# Substitutions in a nanobody designed against a Nocardia DUF6968 protein

The target was a DUF6968 domain-containing protein from Nocardia.

Target sequence: MDWKHDQIARRELQRGDTPVIVRIGRPYQEGISWFCPFRIEGLQNEPFEQAAGGADSVQALYLGLKMIDTVLNSFNADGSITWDGEADLGFPRTSVSGG

Starting nanobody, numbered sequentially along the chain: QVQLVESGGGLVQPGGSLRLSCAASGFTFSDYSMNWVRQPPGKGLEWVSGISNKYDIKTYADSVEGRFTIIRDNDKKMVYLQMTSLKTEDTAVYYCAKDLDDRSWTMGYIGVLESEGQGTQVTVSS

The two are predicted to dock like this:
């Protein structure tokens, strides 16, 4: 996927002086399932790139946003990732106790 | 051929603990996200937990969050589900499931999961 030209949404986060870039691609169908591709740059040397599966394009997109939150939180134990200085990164949260 | 063999189920009292195991073969195990799904008596399949192929990122259904832990061991090609604080509503047949595609990951959508085993019965009863 050409992420510079084919993404449908983008958010820039910061980890200190380093940008963390979240890219969301157009949901696509394979068989009965839909997939929302996403990419996160700046967490590791290699980008994190996966596709969220769903029953339709809306569910795939929604689950993709929740997966992005999960990935970001898994790399954010020190709380250093921010969105324009804020700790709330603005993605739908994975359900957690005390969350 | 993909093979997933579940074990470790049994009868426990509420508040008890069990550890389920899943032995995987017939595919490059480390390339795929892995999941647990369950089928309560007289109900359809529901997703329980997943673990990503990259960085072992763990996900849980709301009903099990804080009580269950998913673990993978790529060297042994094993997935485990450590269950604690078991409740009667956890009674189900538990299945190990592989994502259909090494590029995909799910959080609750079972349509992209392959379950090949016979499952392991967990019964939580006084």

All structures were computer models of the complex, and all binding outcomes were predicted from them rather than measured.

## 1. D101S+Y109E

The double substitution D101S+Y109E was computed to be unfavorable, so the starting design remained the reference, the best design so far. Binder Asp101 had sat near the like-charged target Glu30, while binder Tyr109 had hydrogen-bonded to target Ser33 and packed against Ser33, Gly53, Gly54 and Ala55. The mutant could not be placed reliably on the target. Replacing the ring with a carboxylate may have outweighed any relief of charge repulsion, although the effects were not separated.

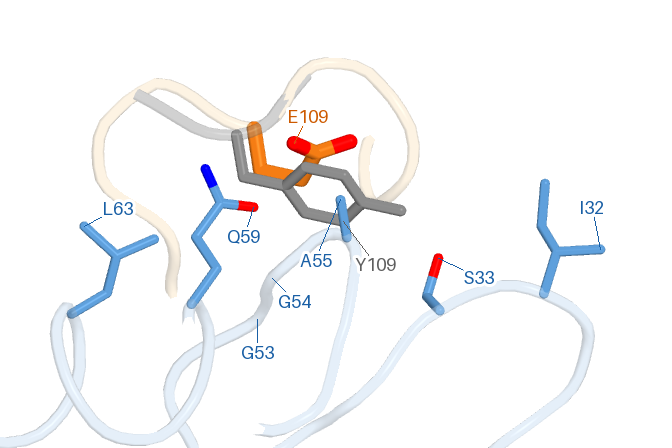
Y109E near target Ser33 and Gly53 to Ala55, with the old side chain gray, the new one orange and target residues blue. Dashes in these pictures mark polar contacts in a single prediction; the text follows the consensus of the predictions, so the two can differ.

## 2. W105P+G111V

W105P+G111V was computed to be strongly unfavorable and was discarded. Binder Trp105 had formed backbone hydrogen bonds with target Ala51 and Gly53 and packed against Met67 and Val71; binder Gly111 had only grazed target Ser33. No dependable model of the new complex emerged. Proline lacks an amide hydrogen and could have disrupted the backbone pairing, but the added bulk of valine may also have contributed.

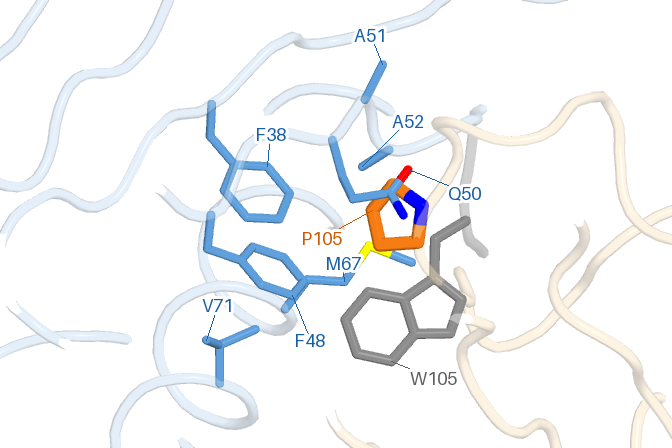
W105P overlaid on the reference pose, near target Phe48, Ala51, Met67 and Val71.

## 3. R103K+V112T

The computed effect of R103K+V112T was favorable, and this mutant became the reference. Binder Lys103 kept the backbone hydrogen bond that arginine had made with target Ala51, and binder Thr112 rested against target Phe35 as valine had. Both substitutions were conservative, one preserving charge and the other a branched shape. The unchanged contacts did not explain the gain or show which was responsible.

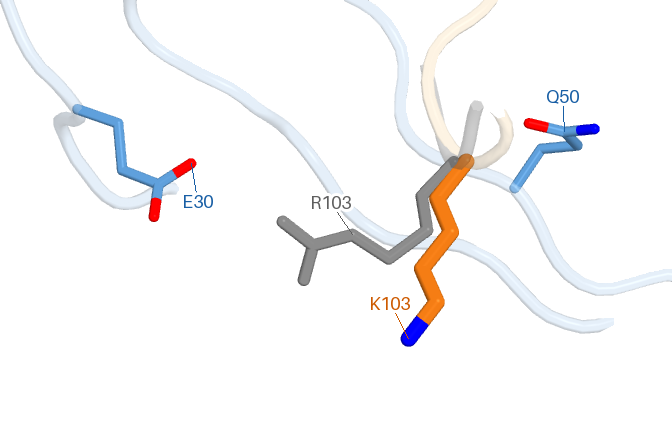
R103K near target Glu30 and Gln50.

## 4. L100R+S104Y

L100R+S104Y was computed to be roughly neutral and was not kept. Binder Leu100 had made no consistent contact, whereas Arg100 formed a salt bridge with target Glu30, and binder Asp101 no longer lay close to that glutamate. Binder Tyr104 retained serine's packing against target Phe35, reached Ala51 and hydrogen-bonded to Glu30, but lost the backbone hydrogen bond to Gln50. That loss, or the cost of stripping water from charged groups, may have offset the additions.

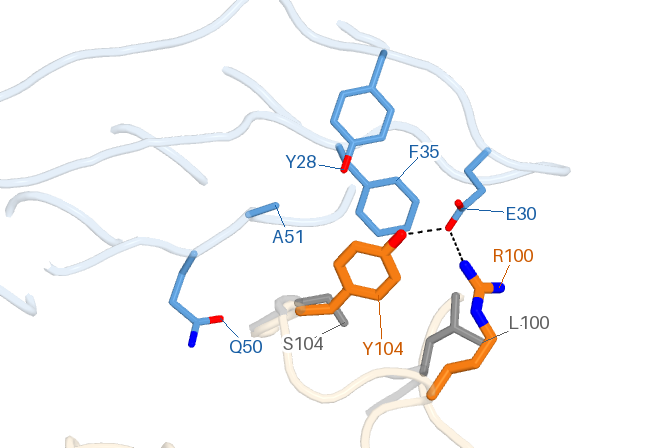
L100R+S104Y near target Glu30, Phe35, Gln50 and Ala51.

## 5. K54L+K58Q

With K54L+K58Q, predicted binding was essentially unchanged, and the reference stood. Binder Leu54 packed against target Phe48, which lysine had only brushed, while binder Gln58 remained as marginal to target Thr70 as Lys58 had been. Leucine is a reasonable partner for an aromatic ring, but the extra nonpolar contact brought no net benefit in this pair.

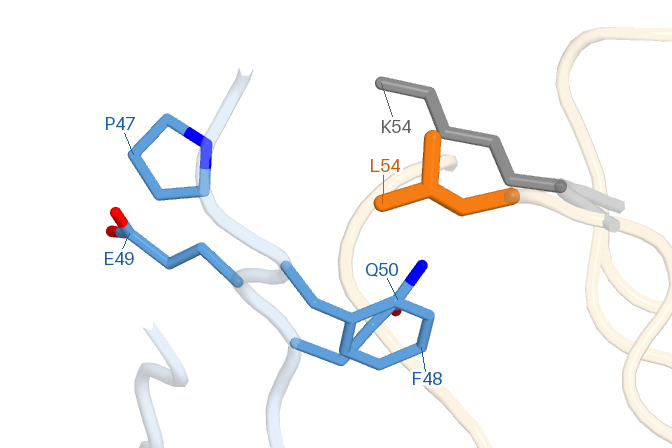
K54L beside the target segment from Pro47 to Gln50.

## 6. Y109W

The single substitution Y109W was computed to be unfavorable, and tyrosine was retained. Binder Trp109 still hydrogen-bonded to target Ser33 and covered Gly53, Gly54 and Ala55, but no longer packed against Ser33. Glycines expose the backbone and let a flat ring lie close to it. Either ring could do this, but the larger indole apparently fitted the whole patch less well.

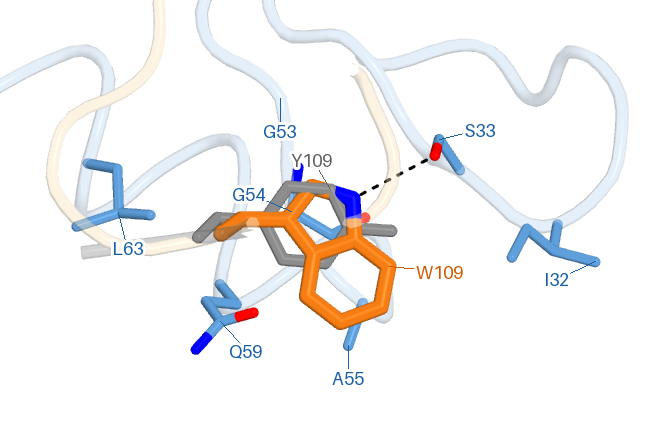
Y109W near target Ser33, Gly53, Gly54 and Ala55.

## 7. W105F

W105F was computed to be favorable and was carried into the new reference. Binder Trp105 had packed against target Phe48, Met67 and Val71; Phe105 packed against Gln50 and Met67 and preserved the backbone hydrogen bond with Ala51. Elsewhere, binder Tyr55 gained a hydrogen bond to the backbone of target Glu46, and binder Ile57 reached target Phe75. The smaller ring may have fitted better between the target's strand and helix, allowing other parts of the nanobody to settle closer.

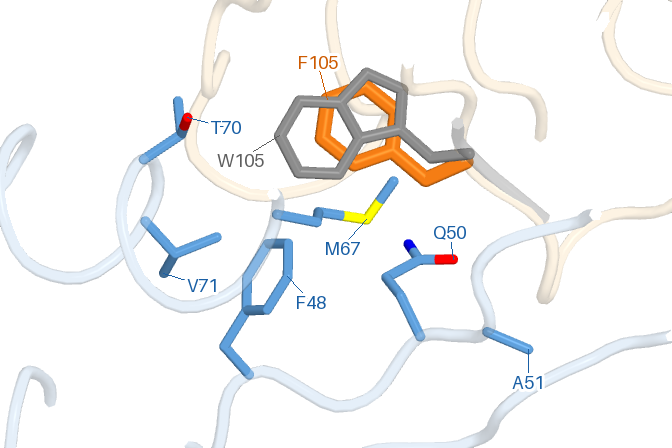
W105F among target Phe48, Gln50, Ala51, Met67 and Val71.

## 8. D102A+Y109V

For D102A+Y109V, the computed outcome was strongly unfavorable, leaving the reference in place. Binder Asp102 had scarcely met target Gln50, whereas binder Tyr109 had spanned target Ser33 and Gly53 to Ala55. The mutant's position on the target was uncertain. Valine offered neither a flat face nor a hydroxyl, making it the likelier cause, though a cost from alanine could not be excluded.

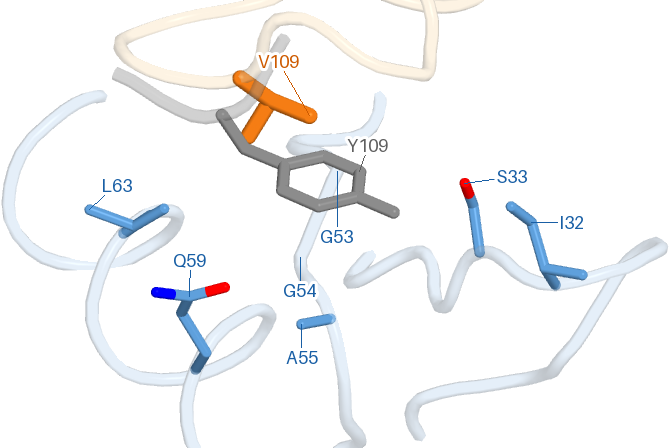
Y109V overlaid on the reference pose, near target Ser33 and Gly53 to Ala55.

## 9. T112I

T112I was computed to be unfavorable and was dropped. Binder Ile112 kept threonine's contact with target Phe35 and extended to Gly53, but binder Phe105 lost its packing against target Gln50. Since the smaller valine and threonine had both been accommodated, isoleucine's extra bulk may have nudged the binder loop out of place.

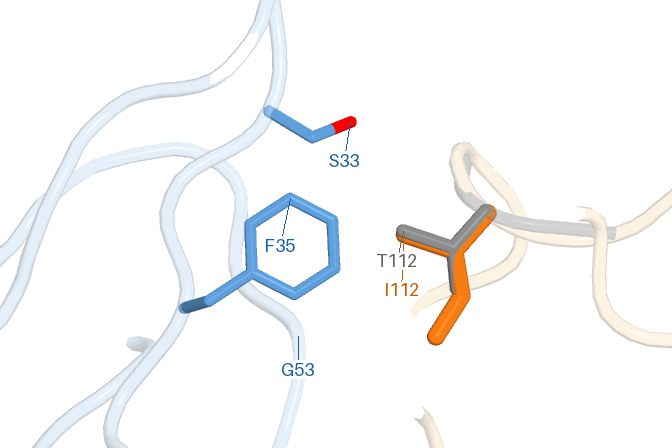
T112I near target Ser33, Phe35 and Gly53.

## 10. D102T+K103R

D102T+K103R, computed to be favorable, became the reference. Like the aspartate before it, binder Thr102 made only glancing contact with target Gln50, and binder Arg103 maintained the backbone hydrogen bond with target Ala51. These contacts left the gain unexplained. Removing a negative charge near an acidic target surface might have helped, but that change was not isolated. The reversion at 103 restored the starting residue, while Phe105 and Thr112 were carried forward.

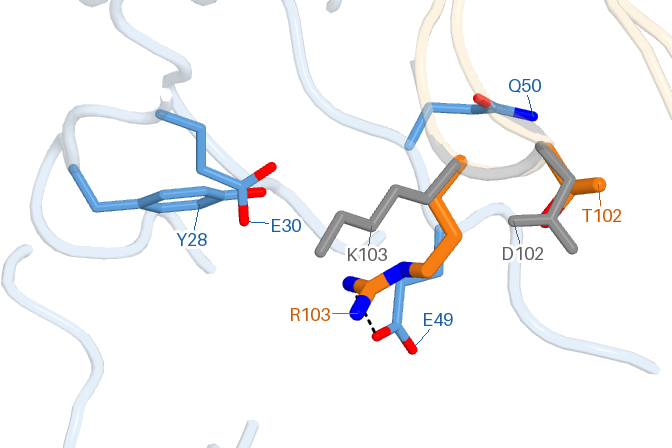
D102T+K103R near target Tyr28, Glu30, Glu49 and Gln50.

## 11. S104T+F105W

The pair S104T+F105W was computed to be unfavorable and was set aside. Binder Thr104 reproduced serine's contacts with target Phe35 and Gln50, while binder Trp105 exchanged target Gln50 for Phe48 and Val71. Binder Ser52 lost contact with target Phe48, binder Tyr55 lost its hydrogen bond to target Glu46, and binder Ile57 shifted from target Phe75 to Ser74. This largely reversed the changes in mutant 7, suggesting that tryptophan was responsible, without ruling out threonine.

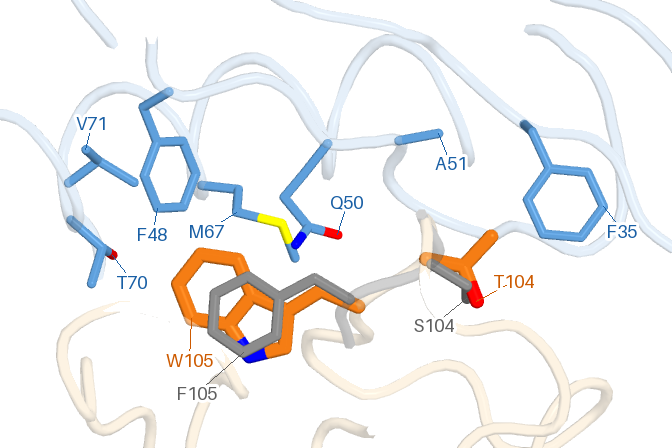
S104T+F105W among target Phe35, Phe48, Gln50, Met67 and Val71.

## 12. Y109T

On its own, Y109T was computed to be strongly unfavorable, and it was rejected. The modeled nanobody no longer had a well-defined position on the target. Threonine has a hydroxyl, but it was probably too short to replace binder Tyr109 in both reaching target Ser33 and covering Gly53 to Ala55. A change at 109 alone was thus enough to undermine the predicted complex.

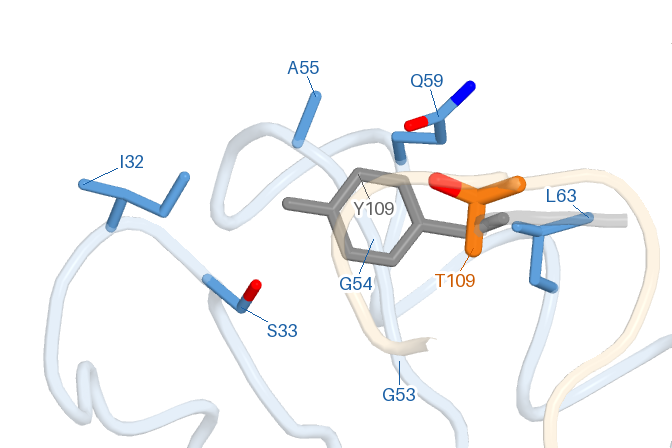
Y109T beside target Ser33, Gly53, Gly54 and Ala55.

## 13. K54V+M107T

An unfavorable effect was computed for K54V+M107T, so the reference was kept. Binder Met107 had lain along Leu63, Lys66 and Met67 of the target helix; the shorter Thr107 lost Lys66. Target Phe48, only brushed by binder Lys54, gained packing from binder Val54 and Phe105 but lost it from Tyr55. Either reduced reach along the helix or this rearrangement could have accounted for the decline.

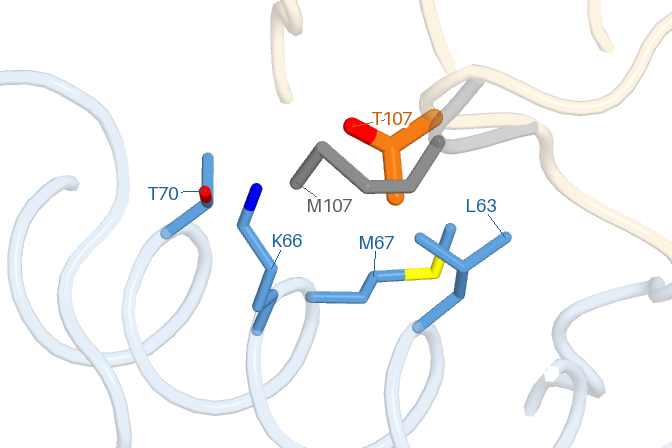
M107T beside target Leu63, Lys66, Met67 and Thr70.

## 14. D101R

The charge reversal D101R was computed to be unfavorable and was not adopted. Where binder Asp101 had faced the like charge of target Glu30, Arg101 formed a salt bridge with it, hydrogen-bonded to target Tyr28 and packed against Phe35. These apparently better contacts did not explain the result. Desolvating and immobilizing a long, charged side chain can cost more than its interactions return, which may have happened here.

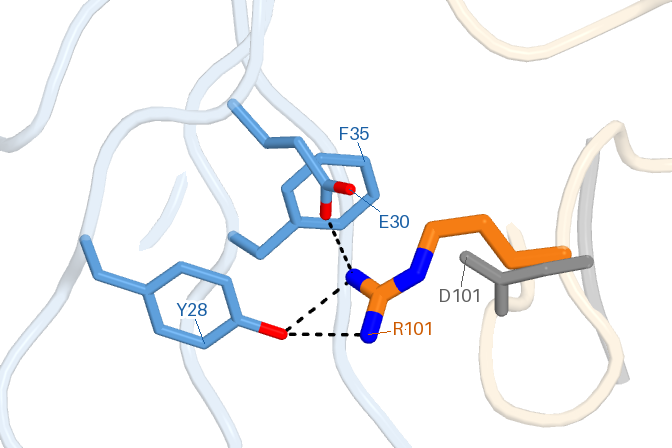
D101R near target Tyr28, Glu30 and Phe35.

## 15. F105W+M107I

F105W+M107I was computed to be strongly unfavorable, and neither substitution was kept. Binder Trp105 again traded target Gln50 for Phe48 and Val71, with the same changes at binder Ser52, Tyr55 and Ile57 as in mutant 11. Binder Ile107 retained target Met67 but gave up Leu63 and Lys66 for Val96. New contacts from binder Asp62 to target Ser95 and Val96 did not compensate. Branched isoleucine probably followed the helix less well than flexible methionine, compounding the cost of tryptophan.

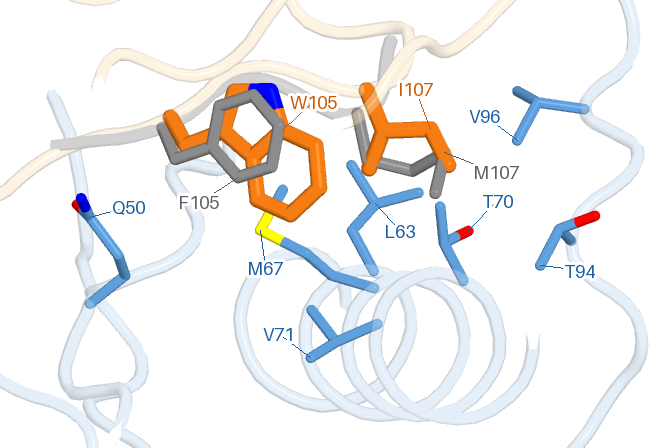
F105W+M107I near target Gln50, Leu63, Met67, Val71 and Val96.

## 16. T102A+Y109P

The prediction for T102A+Y109P was strongly unfavorable, and the reference stood. No reliable arrangement of the complex was obtained. Binder Thr102 had only skimmed target Gln50, so the likelier problem was binder Pro109, which removed the ring and hydroxyl facing target Ser33 and Gly53 to Ala55 and would also have constrained the loop.

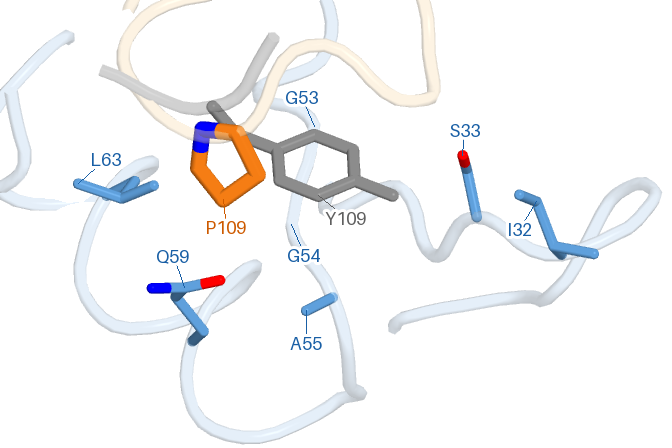
Y109P near target Ser33 and Gly53 to Ala55.

## 17. F105G+Y109L

F105G+Y109L was computed to be highly unfavorable and was discarded. It removed both the binder Phe105 ring, which had met target Gln50 and Met67, and the binder Tyr109 ring over the target's glycine patch. The resulting model was too uncertain to assign contacts. Glycine presumably left a gap and loosened the loop, while leucine's side chain could neither lie flat nor form a hydrogen bond; their shares were unknown.

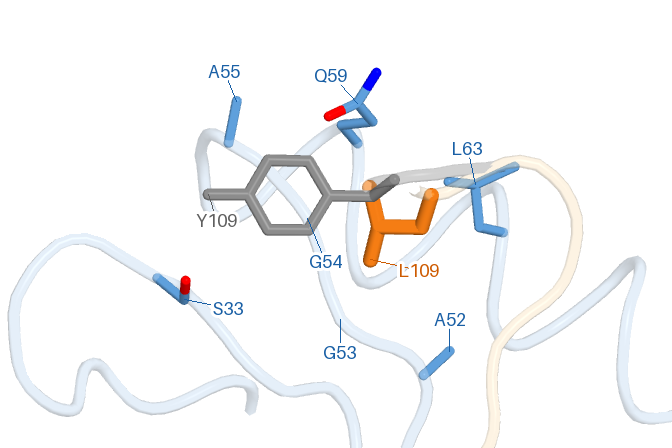
Y109L near target Ser33 and Ala52 to Ala55.

## 18. M107H+Y109A

A strongly unfavorable outcome was computed for M107H+Y109A, which was not retained. In the reference, binder Met107 lined the target helix and binder Tyr109 covered target Ser33 and the glycine patch; the mutant had no trustworthy placement. Alanine was probably too small for that patch, and the more rigid, polar histidine may have added a cost of its own.

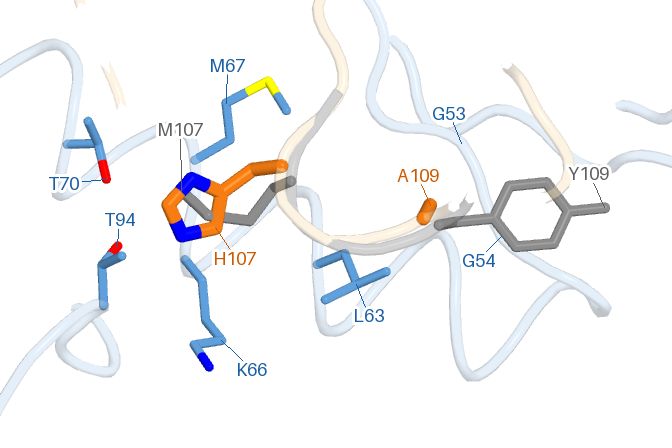
M107H+Y109A near target Gly53, Gly54, Leu63, Lys66 and Met67.

## 19. S52A+Y109G

S52A+Y109G was computed to be strongly unfavorable, leaving the reference unchanged. Binder Ser52 had packed against target Phe48, and binder Tyr109 against target Ser33 and the glycine patch, but the mutant's contacts could not be established. Alanine removed only a hydroxyl, whereas glycine removed an entire side chain. Together with mutant 12, this pointed to position 109 as the probable main cause.

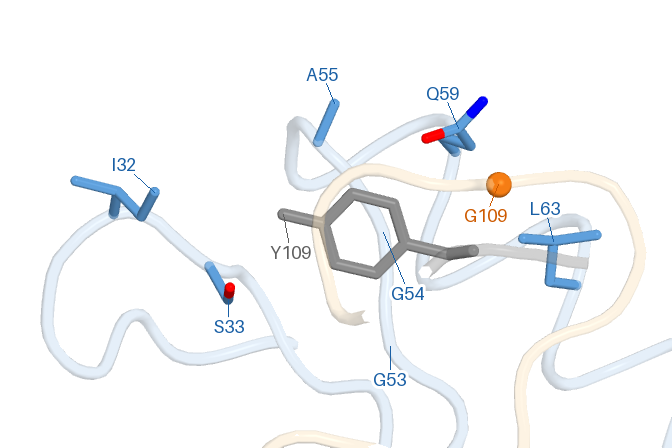
Y109G beside target Ser33, Gly53, Gly54 and Ala55.

## The resulting design and the target's preferences

The best design was mutant 10, which differed from the start by D102T+W105F+V112T. Its binding was computed to be far more favorable than that of the starting nanobody, with moderate confidence in the modeled interface.

Final sequence: QVQLVESGGGLVQPGGSLRLSCAASGFTFSDYSMNWVRQPPGKGLEWVSGISNKYDIKTYADSVEGRFTIIRDNDKKMVYLQMTSLKTEDTAVYYCAKDLDTRSFTMGYIGTLESEGQGTQVTVSS

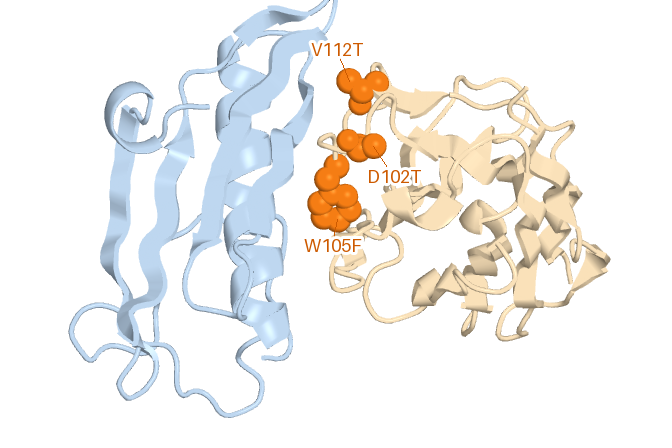
The whole final complex, with the target pale blue, the binder pale orange and side chains that differ from the start as orange spheres.

The predictions favored an interface carried largely by the nanobody's long third binding loop. Position 109 called for tyrosine, with its ring over target Gly53 to Ala55 and a hydrogen bond to target Ser33. Tryptophan was unfavorable there, and every mutant with a nonaromatic replacement was strongly unfavorable, although most carried a second substitution. At binder 105, phenylalanine was preferred to tryptophan between target Gln50 and Met67, with the backbones of binder 103 and 105 paired to target Ala51. At binder 107, long, flexible methionine appeared to suit the target helix, on the evidence of double mutants alone.

Around this core, the favored design placed small side chains, Ser104 and Thr112, against target Phe35, and paired uncharged Thr102 with Arg103. Binder Ser52, Tyr55 and Ile57 gathered around target Phe48, and binder Asn53 hydrogen-bonded to target Gln50, though positions 53, 55 and 57 were never varied.

The predictions argued against removing either ring at 105 or 109, enlarging those rings, or adding bulk at 112. They also gave no net reward to mutants that formed salt bridges with target Glu30 or added a nonpolar side chain at binder 54. Overall, they favored a close fit of the existing aromatic and backbone contacts over the addition of new ones.